# Mutations in a minibinder against Immunity protein 50

The starting design is an 80-residue minibinder that lays three strands and their adjoining loops against Immunity protein 50 from Paenibacillaceae.

Target sequence: MCEMNPYLYGEIIPSTSIGEYRLGIKLNELLNGIDVEYTLKKSRSNTFTHVVDIEGMSFFFDFSTELLIQITVSSGYKGKYKGLIGIGSILIEYKDQISYQLDKEDNDCGLFLPNAPGMWIQTAKWGDDNAPIELISVNKIHKNW

Starting design: MERRRFKIEVRKTRFGIFYVRVSTEDGSEAKYHIFLDLGDIADFLFYLSYVLGADLEIDLESANDPELKEMLRKVIEELQ

Structure prediction before any mutation:
Amino acid sequence: MCEMNPYLYGEIIPSTSIGEYRLGIKLNELLNGIDVEYTLKKSRSNTFTHVVDIEGMSFFFDFSTELLIQITVSSGYKGKYKGLIGIGSILIEYKDQISYQLDKEDNDCGLFLPNAPGMWIQTAKWGDDNAPIELISVNKIHKNW
Amino acid sequence: MERRRFKIEVRKTRFGIFYVRVSTEDGSEAKYHIFLDLGDIADFLFYLSYVLGADLEIDLESANDPELKEMLRKVIEELQ
């Protein structure tokens, strides 16, 4: 049944892409590539103009450039970073293969990979590397990468 | 007869994105909802409570932003 949604299986590539969805594309380019139902919301924030949501993925467009600058995957997403970690993975089990640390500028809410900038991870207990990963983001919105 | 109970945790990332984690009381199921605006979060929480009839346990202490905390306090007060 889950095989009916191939977009859920794309590789997670920090600062670059998730699956076929590449950071830096325009809203119309994204929407032309989506063949499932989506929600489009205009944001009132000073960071993003629009958010597009599909099952398991959210797409955030930059306020000033109007280009895709973050993709977040969540429950149901099957693709992985380097074939190692994805939604449901427990980071501490990969401590010998992946360097990660708490994001102190995020009130210890998320984790990042110092050797793979442009990727953020949130687990079921925020800041806990022994809880399953529930969110993974790739982005270019950090000025201090 | 049986009321739905959800634990609500809301966090603001340094990216300006709000993540609302909605989980069952026993923790067996959880889903994230993503928002860019505090008003949209409040509307969502009111929808869960007033339309879906859920009892919300809103975790005020986990909120990491003063404006977010204040909005959550107002939601808690309104739902009582």

Binder Ile17, Ile34 and Leu36 gather around target Phe60, while binder Phe15 rests on target Trp120. Binder Arg11 lies against target Trp126, and binder Arg14 and Arg21 pair with acidic side chains. All structures and binding effects described here are computed predictions, not experimental measurements.

Each variant is compared with the template, the best design up to that point. Mutations are always in the binder.

## Serine in place of Phe15, lysine in place of Asp37

This variant comes out far behind in the prediction, with no reliable binding mode. In the template, loop residue Phe15 covers target Trp120, Ile141 and His142, and Asp37, in another loop, pairs with target Arg44. Losing the ring or reversing the charge could each be responsible.

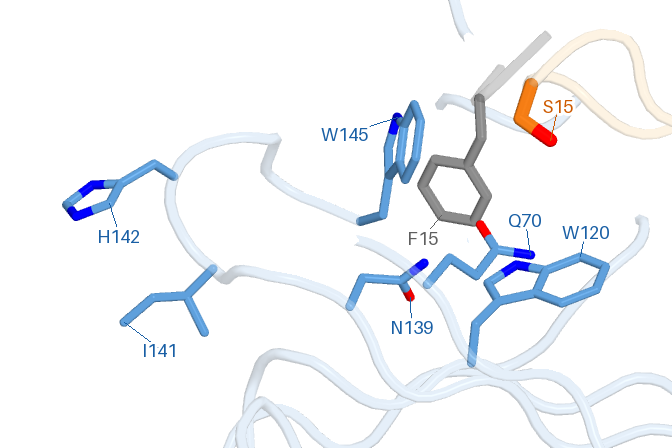
Serine in place of Phe15 near target Trp120, Ile141 and His142, with the old side chain gray, the new one orange and target residues blue. The close-ups each come from a single predicted structure, whose polar contacts are dashed; the description keeps to bonds found in a majority of the models.

## Alanine in place of Ser62

The prediction is essentially level, so the template stays. Ser62 has no consistent contact, and alanine only grazes target Trp126. Binder Arg21 and Tyr32 lose some packing without evident cost.

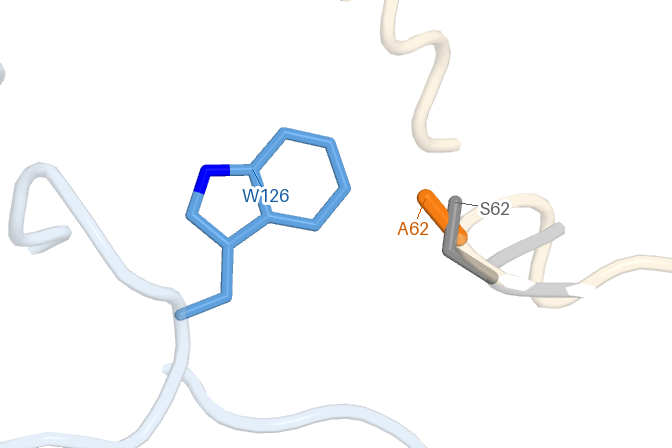
Alanine in place of Ser62, beside target Trp126.

## Tyrosine in place of Arg14, lysine in place of Ile17

The pair falls far behind, and no dependable complex is predicted. Loop residue Arg14 forms salt bridges with target Asp103 and Glu105, which tyrosine cannot replace. Lysine puts a charge on the second strand where Ile17 meets target Phe48 and Phe60. Either mismatch may account for the result.

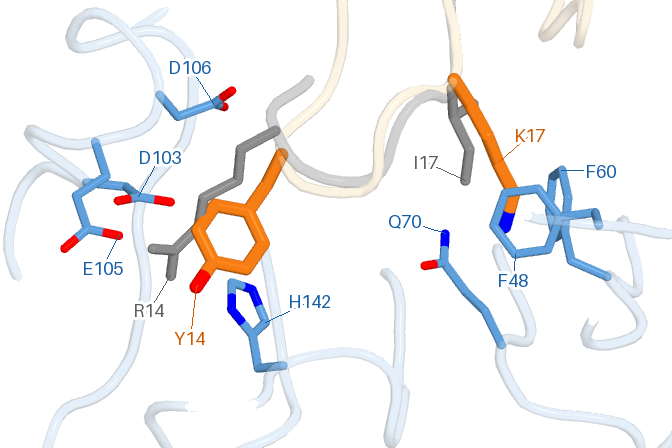
Tyrosine in place of Arg14 and lysine in place of Ile17, overlaid on the template's pose, with target Phe48, Phe60, Asp103 and Glu105.

## Aspartate in place of Thr13, phenylalanine in place of Tyr50

This variant comes out ahead in the prediction and becomes the template. Position 13, on the first strand, only brushes the target before and after, and position 50, in the helix, makes no lasting contact. Binder Arg11, however, gains a salt bridge to target Asp106 and a hydrogen bond to target Gln122, while binder Asp40 releases target Arg44. The benefit may be indirect and cannot be assigned to either mutation.

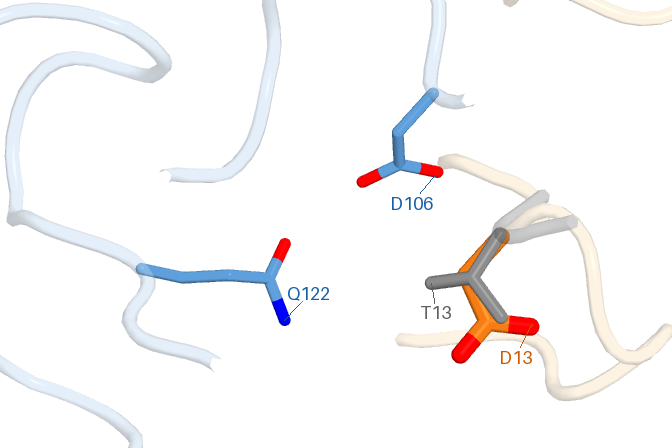
Aspartate in place of Thr13, near target Asp106 and Gln122.

## Histidine in place of Arg11

Histidine leaves the design behind in the prediction. From the first strand it still touches target Cys109 and Trp126 and hydrogen-bonds to Asp106, but the salt bridge and the bond to target Gln122 disappear. A shorter, largely neutral side chain seems only a partial substitute.

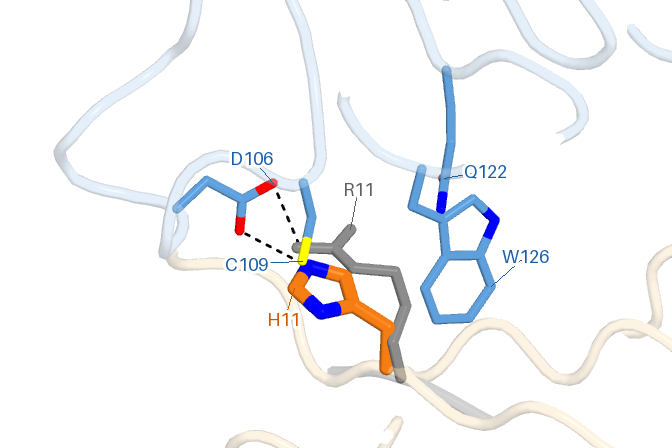
Histidine in place of Arg11, among target Asp106, Cys109, Gln122 and Trp126.

## Isoleucine in place of Phe15, tyrosine in place of Arg21

Together these fall far behind, yielding no trustworthy predicted pose. Isoleucine is hydrophobic but lacks the flat face that Phe15 offers target Trp120. Tyrosine removes the second strand's salt bridge to target Glu134. Their effects cannot be separated here.

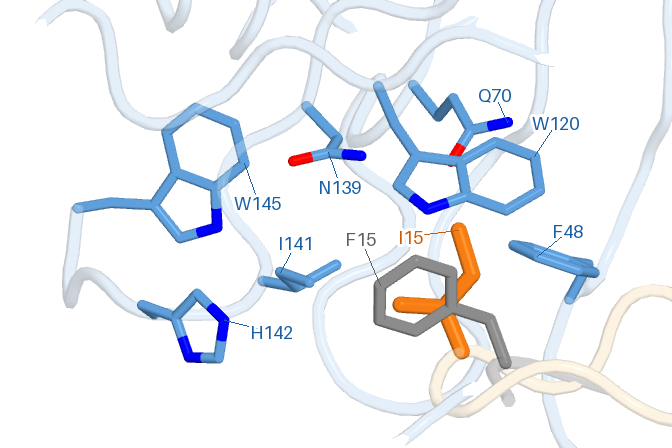
Isoleucine in place of Phe15, near target Trp120, Ile141 and His142.

## Valine in place of Asp13, alanine in place of Phe15

The prediction puts this variant behind. Valine reaches target Cys109 and Trp120, whereas alanine gives up the ring's contacts and touches target Phe48 instead. Binder Arg11 also loses its salt bridge and its bond to target Gln122. The new packing apparently does not offset these losses.

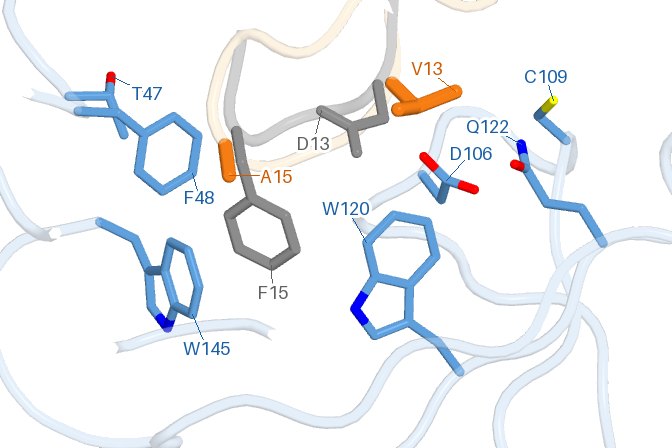
Valine in place of Asp13 and alanine in place of Phe15, with target Phe48, Cys109 and Trp120.

## Alanine in place of Arg21

This single mutation comes out behind in the prediction. Alanine loses the salt bridge to target Glu134, and binder Arg11 lets go of target Asp106 and Gln122. Arg21 may therefore also help seat the neighboring strand.

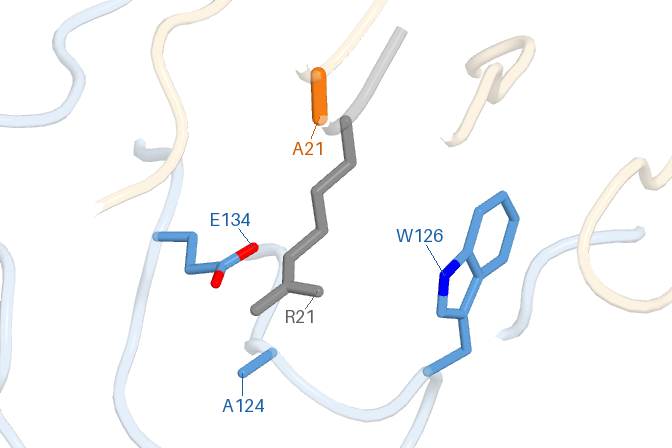
Alanine in place of Arg21, near target Ala124, Trp126 and Glu134.

## Lysine in place of Arg14, glutamine in place of Tyr19

The variant moves ahead in the prediction, and both mutations are carried forward. Lysine keeps the salt bridge to target Asp103 and the backbone bond to Asp106, though not the bridge to Glu105. On the second strand, glutamine preserves packing on target Leu135 and adds a hydrogen bond to target Gln122, which binder Tyr32 now also engages. This polar network may help, but neither mutation is tested alone.

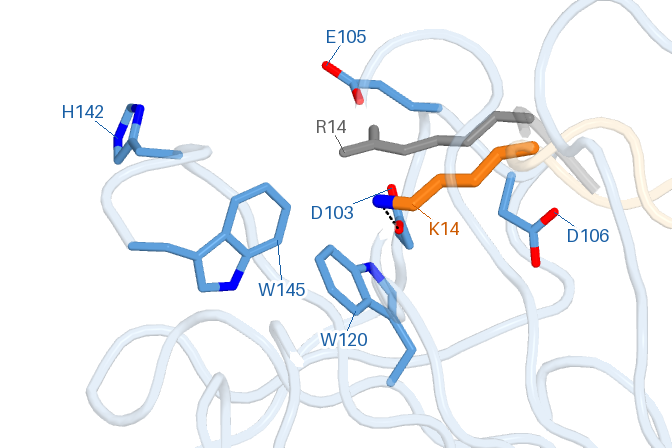
Lysine in place of Arg14, beside target Asp103, Glu105 and Asp106.

## Methionine in place of Arg11

With methionine, the design drops far behind in the prediction. Packing on target Cys109 and Trp126 survives, but the polar links to Asp106 and Gln122 do not. Together with the histidine result, this suggests that the site needs arginine's charged, hydrogen-bonding tip.

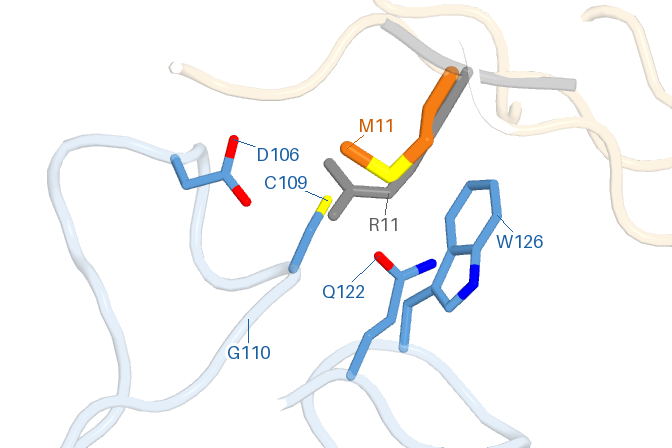
Methionine in place of Arg11, with target Asp106, Cys109, Gln122 and Trp126.

## Glutamate in place of Phe15

Glutamate comes out far behind, and the prediction finds no convincing pose. The template's ring sits against target Gln70, Trp120 and Asn139. Since every replacement tried here accompanies a setback, lost aromatic packing is a likely cause, perhaps compounded by the charge.

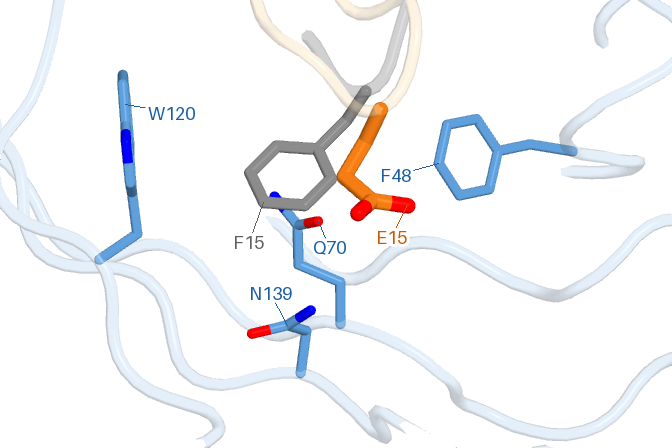
Glutamate in place of Phe15, near target Phe48, Gln70, Trp120 and Asn139.

## Alanine in place of Arg11, asparagine in place of Arg21

This combination also lands far behind, without a reliable predicted complex. It removes the charges that pair with target Asp106 and Glu134, consistent with the setbacks seen when each arginine is replaced alone.

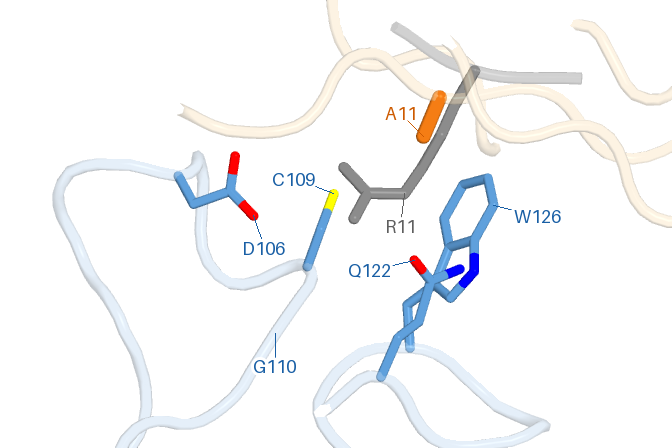
Alanine in place of Arg11, near target Asp106, Gln122 and Trp126.

## Phenylalanine in place of Ile34

The variant comes out far ahead in the prediction and is the new template. On the third strand, the ring retains isoleucine's contacts with target Phe60 and Thr72 and extends to Ser58 and Leu135. Binder Gly16 and Leu36 gain backbone hydrogen bonds to target Asn46, and binder Phe35 meets target Lys41. The larger side chain probably fills this patch better and settles the adjacent backbone.

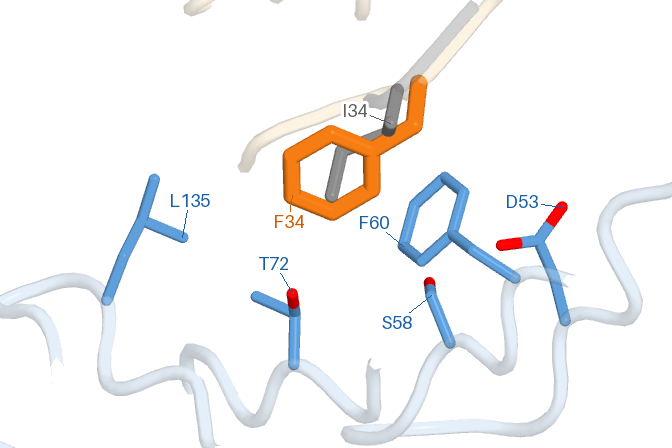
Phenylalanine in place of Ile34, among target Ser58, Phe60, Thr72 and Leu135.

## Lysine in place of Glu9, aspartate in place of Asn64

These leave the prediction about even and are not kept. Position 9, on the first strand, lies against target Trp126 with either charge. Loop residue Asp64 turns a glancing contact with target Asn107 into a hydrogen bond, but the backbone bonds to target Asn46 vanish, so gains and losses may cancel.

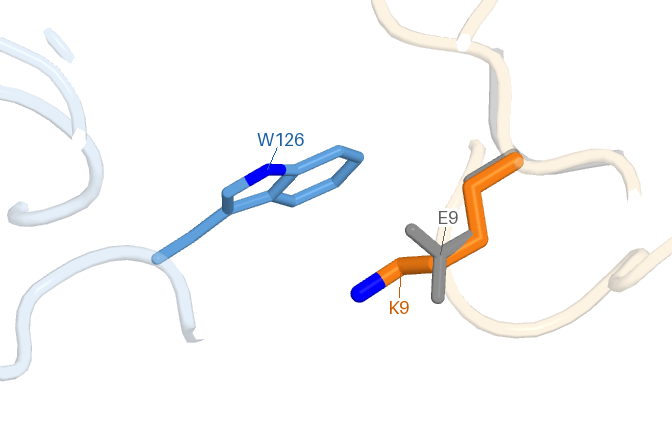
Lysine in place of Glu9, against target Trp126.

## Lysine in place of Ala30

Predicted binding is about unchanged, and the template stands. Where alanine barely reaches the target from the third strand, lysine forms a salt bridge with target Glu134. Binder Arg21 already pairs with that residue in the template, so another partner may add little.

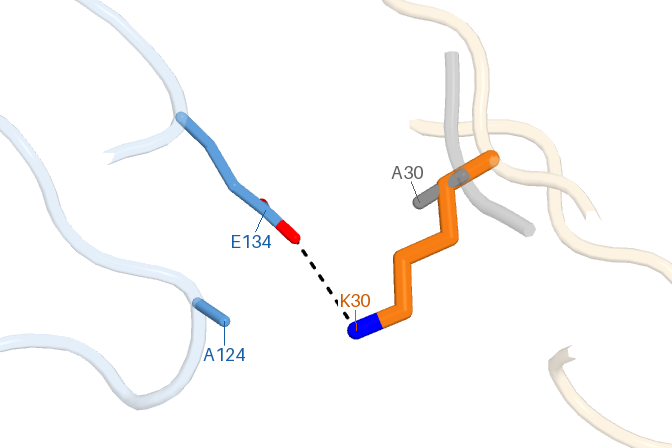
Lysine in place of Ala30, near target Ala124 and Glu134.

## Phenylalanine in place of Val10, tyrosine in place of Arg21

This variant comes out far behind in the prediction. Position 10, on the first strand, only skims target Trp126 with either residue. Tyr21 hydrogen-bonds to target Glu134 but cannot form a salt bridge, and binder Gly16 loses its bond to target Asn46. The missing charge fits the other results at position 21, although Phe10 may contribute.

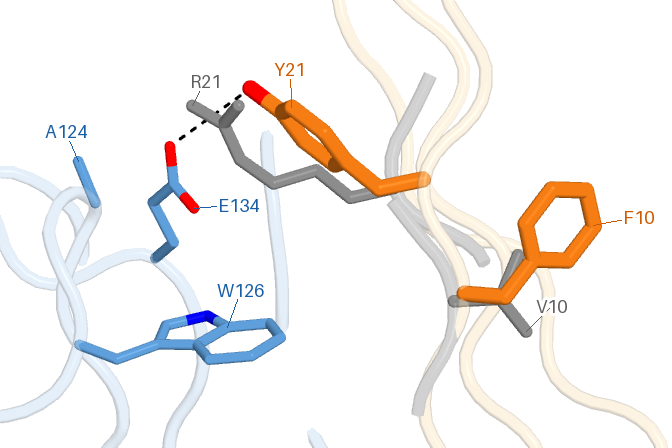
Phenylalanine in place of Val10 and tyrosine in place of Arg21, with target Ala124, Trp126 and Glu134.

## What the predictions favor

The best design carries Asp13, Lys14, Gln19, Phe34 and Phe50. It comes out far ahead of the start, with a confidently predicted interface.

Final design: MERRRFKIEVRKDKFGIFQVRVSTEDGSEAKYHFFLDLGDIADFLFYLSFVLGADLEIDLESANDPELKEMLRKVIEELQ

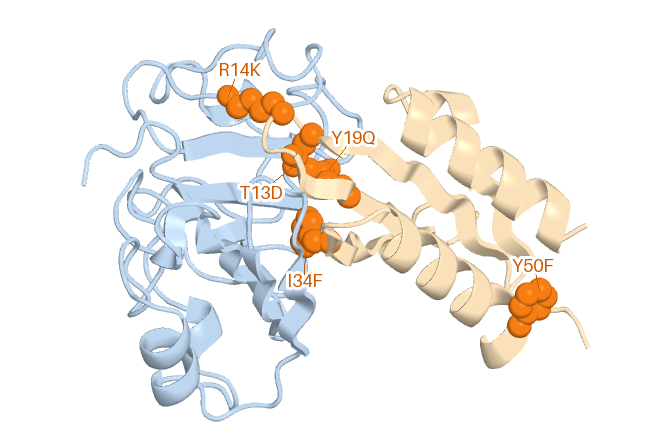
The final complex, with the target pale blue, the binder pale orange and side chains that differ from the start as orange spheres.

The predictions favor aromatic rings at binder position 15, against target Trp120, and position 34, against target Phe60 and Leu135. Binder Ile17 and Leu36 complete the hydrophobic contact around target Phe48 and Phe60, though neither is tested alone.

They also favor positive side chains facing the target's acids: arginine at binder position 11 for Asp106, arginine at 21 for Glu134, and lysine or arginine at 14 for Asp103. Binder Gln19 and Tyr32 supply hydrogen bonds to target Gln122.

The changes to avoid are removing the ring at position 15 and neutralizing position 11 or 21. Added contacts at binder positions 30, 62 and 64 bring no clear predicted gain in the variants tried.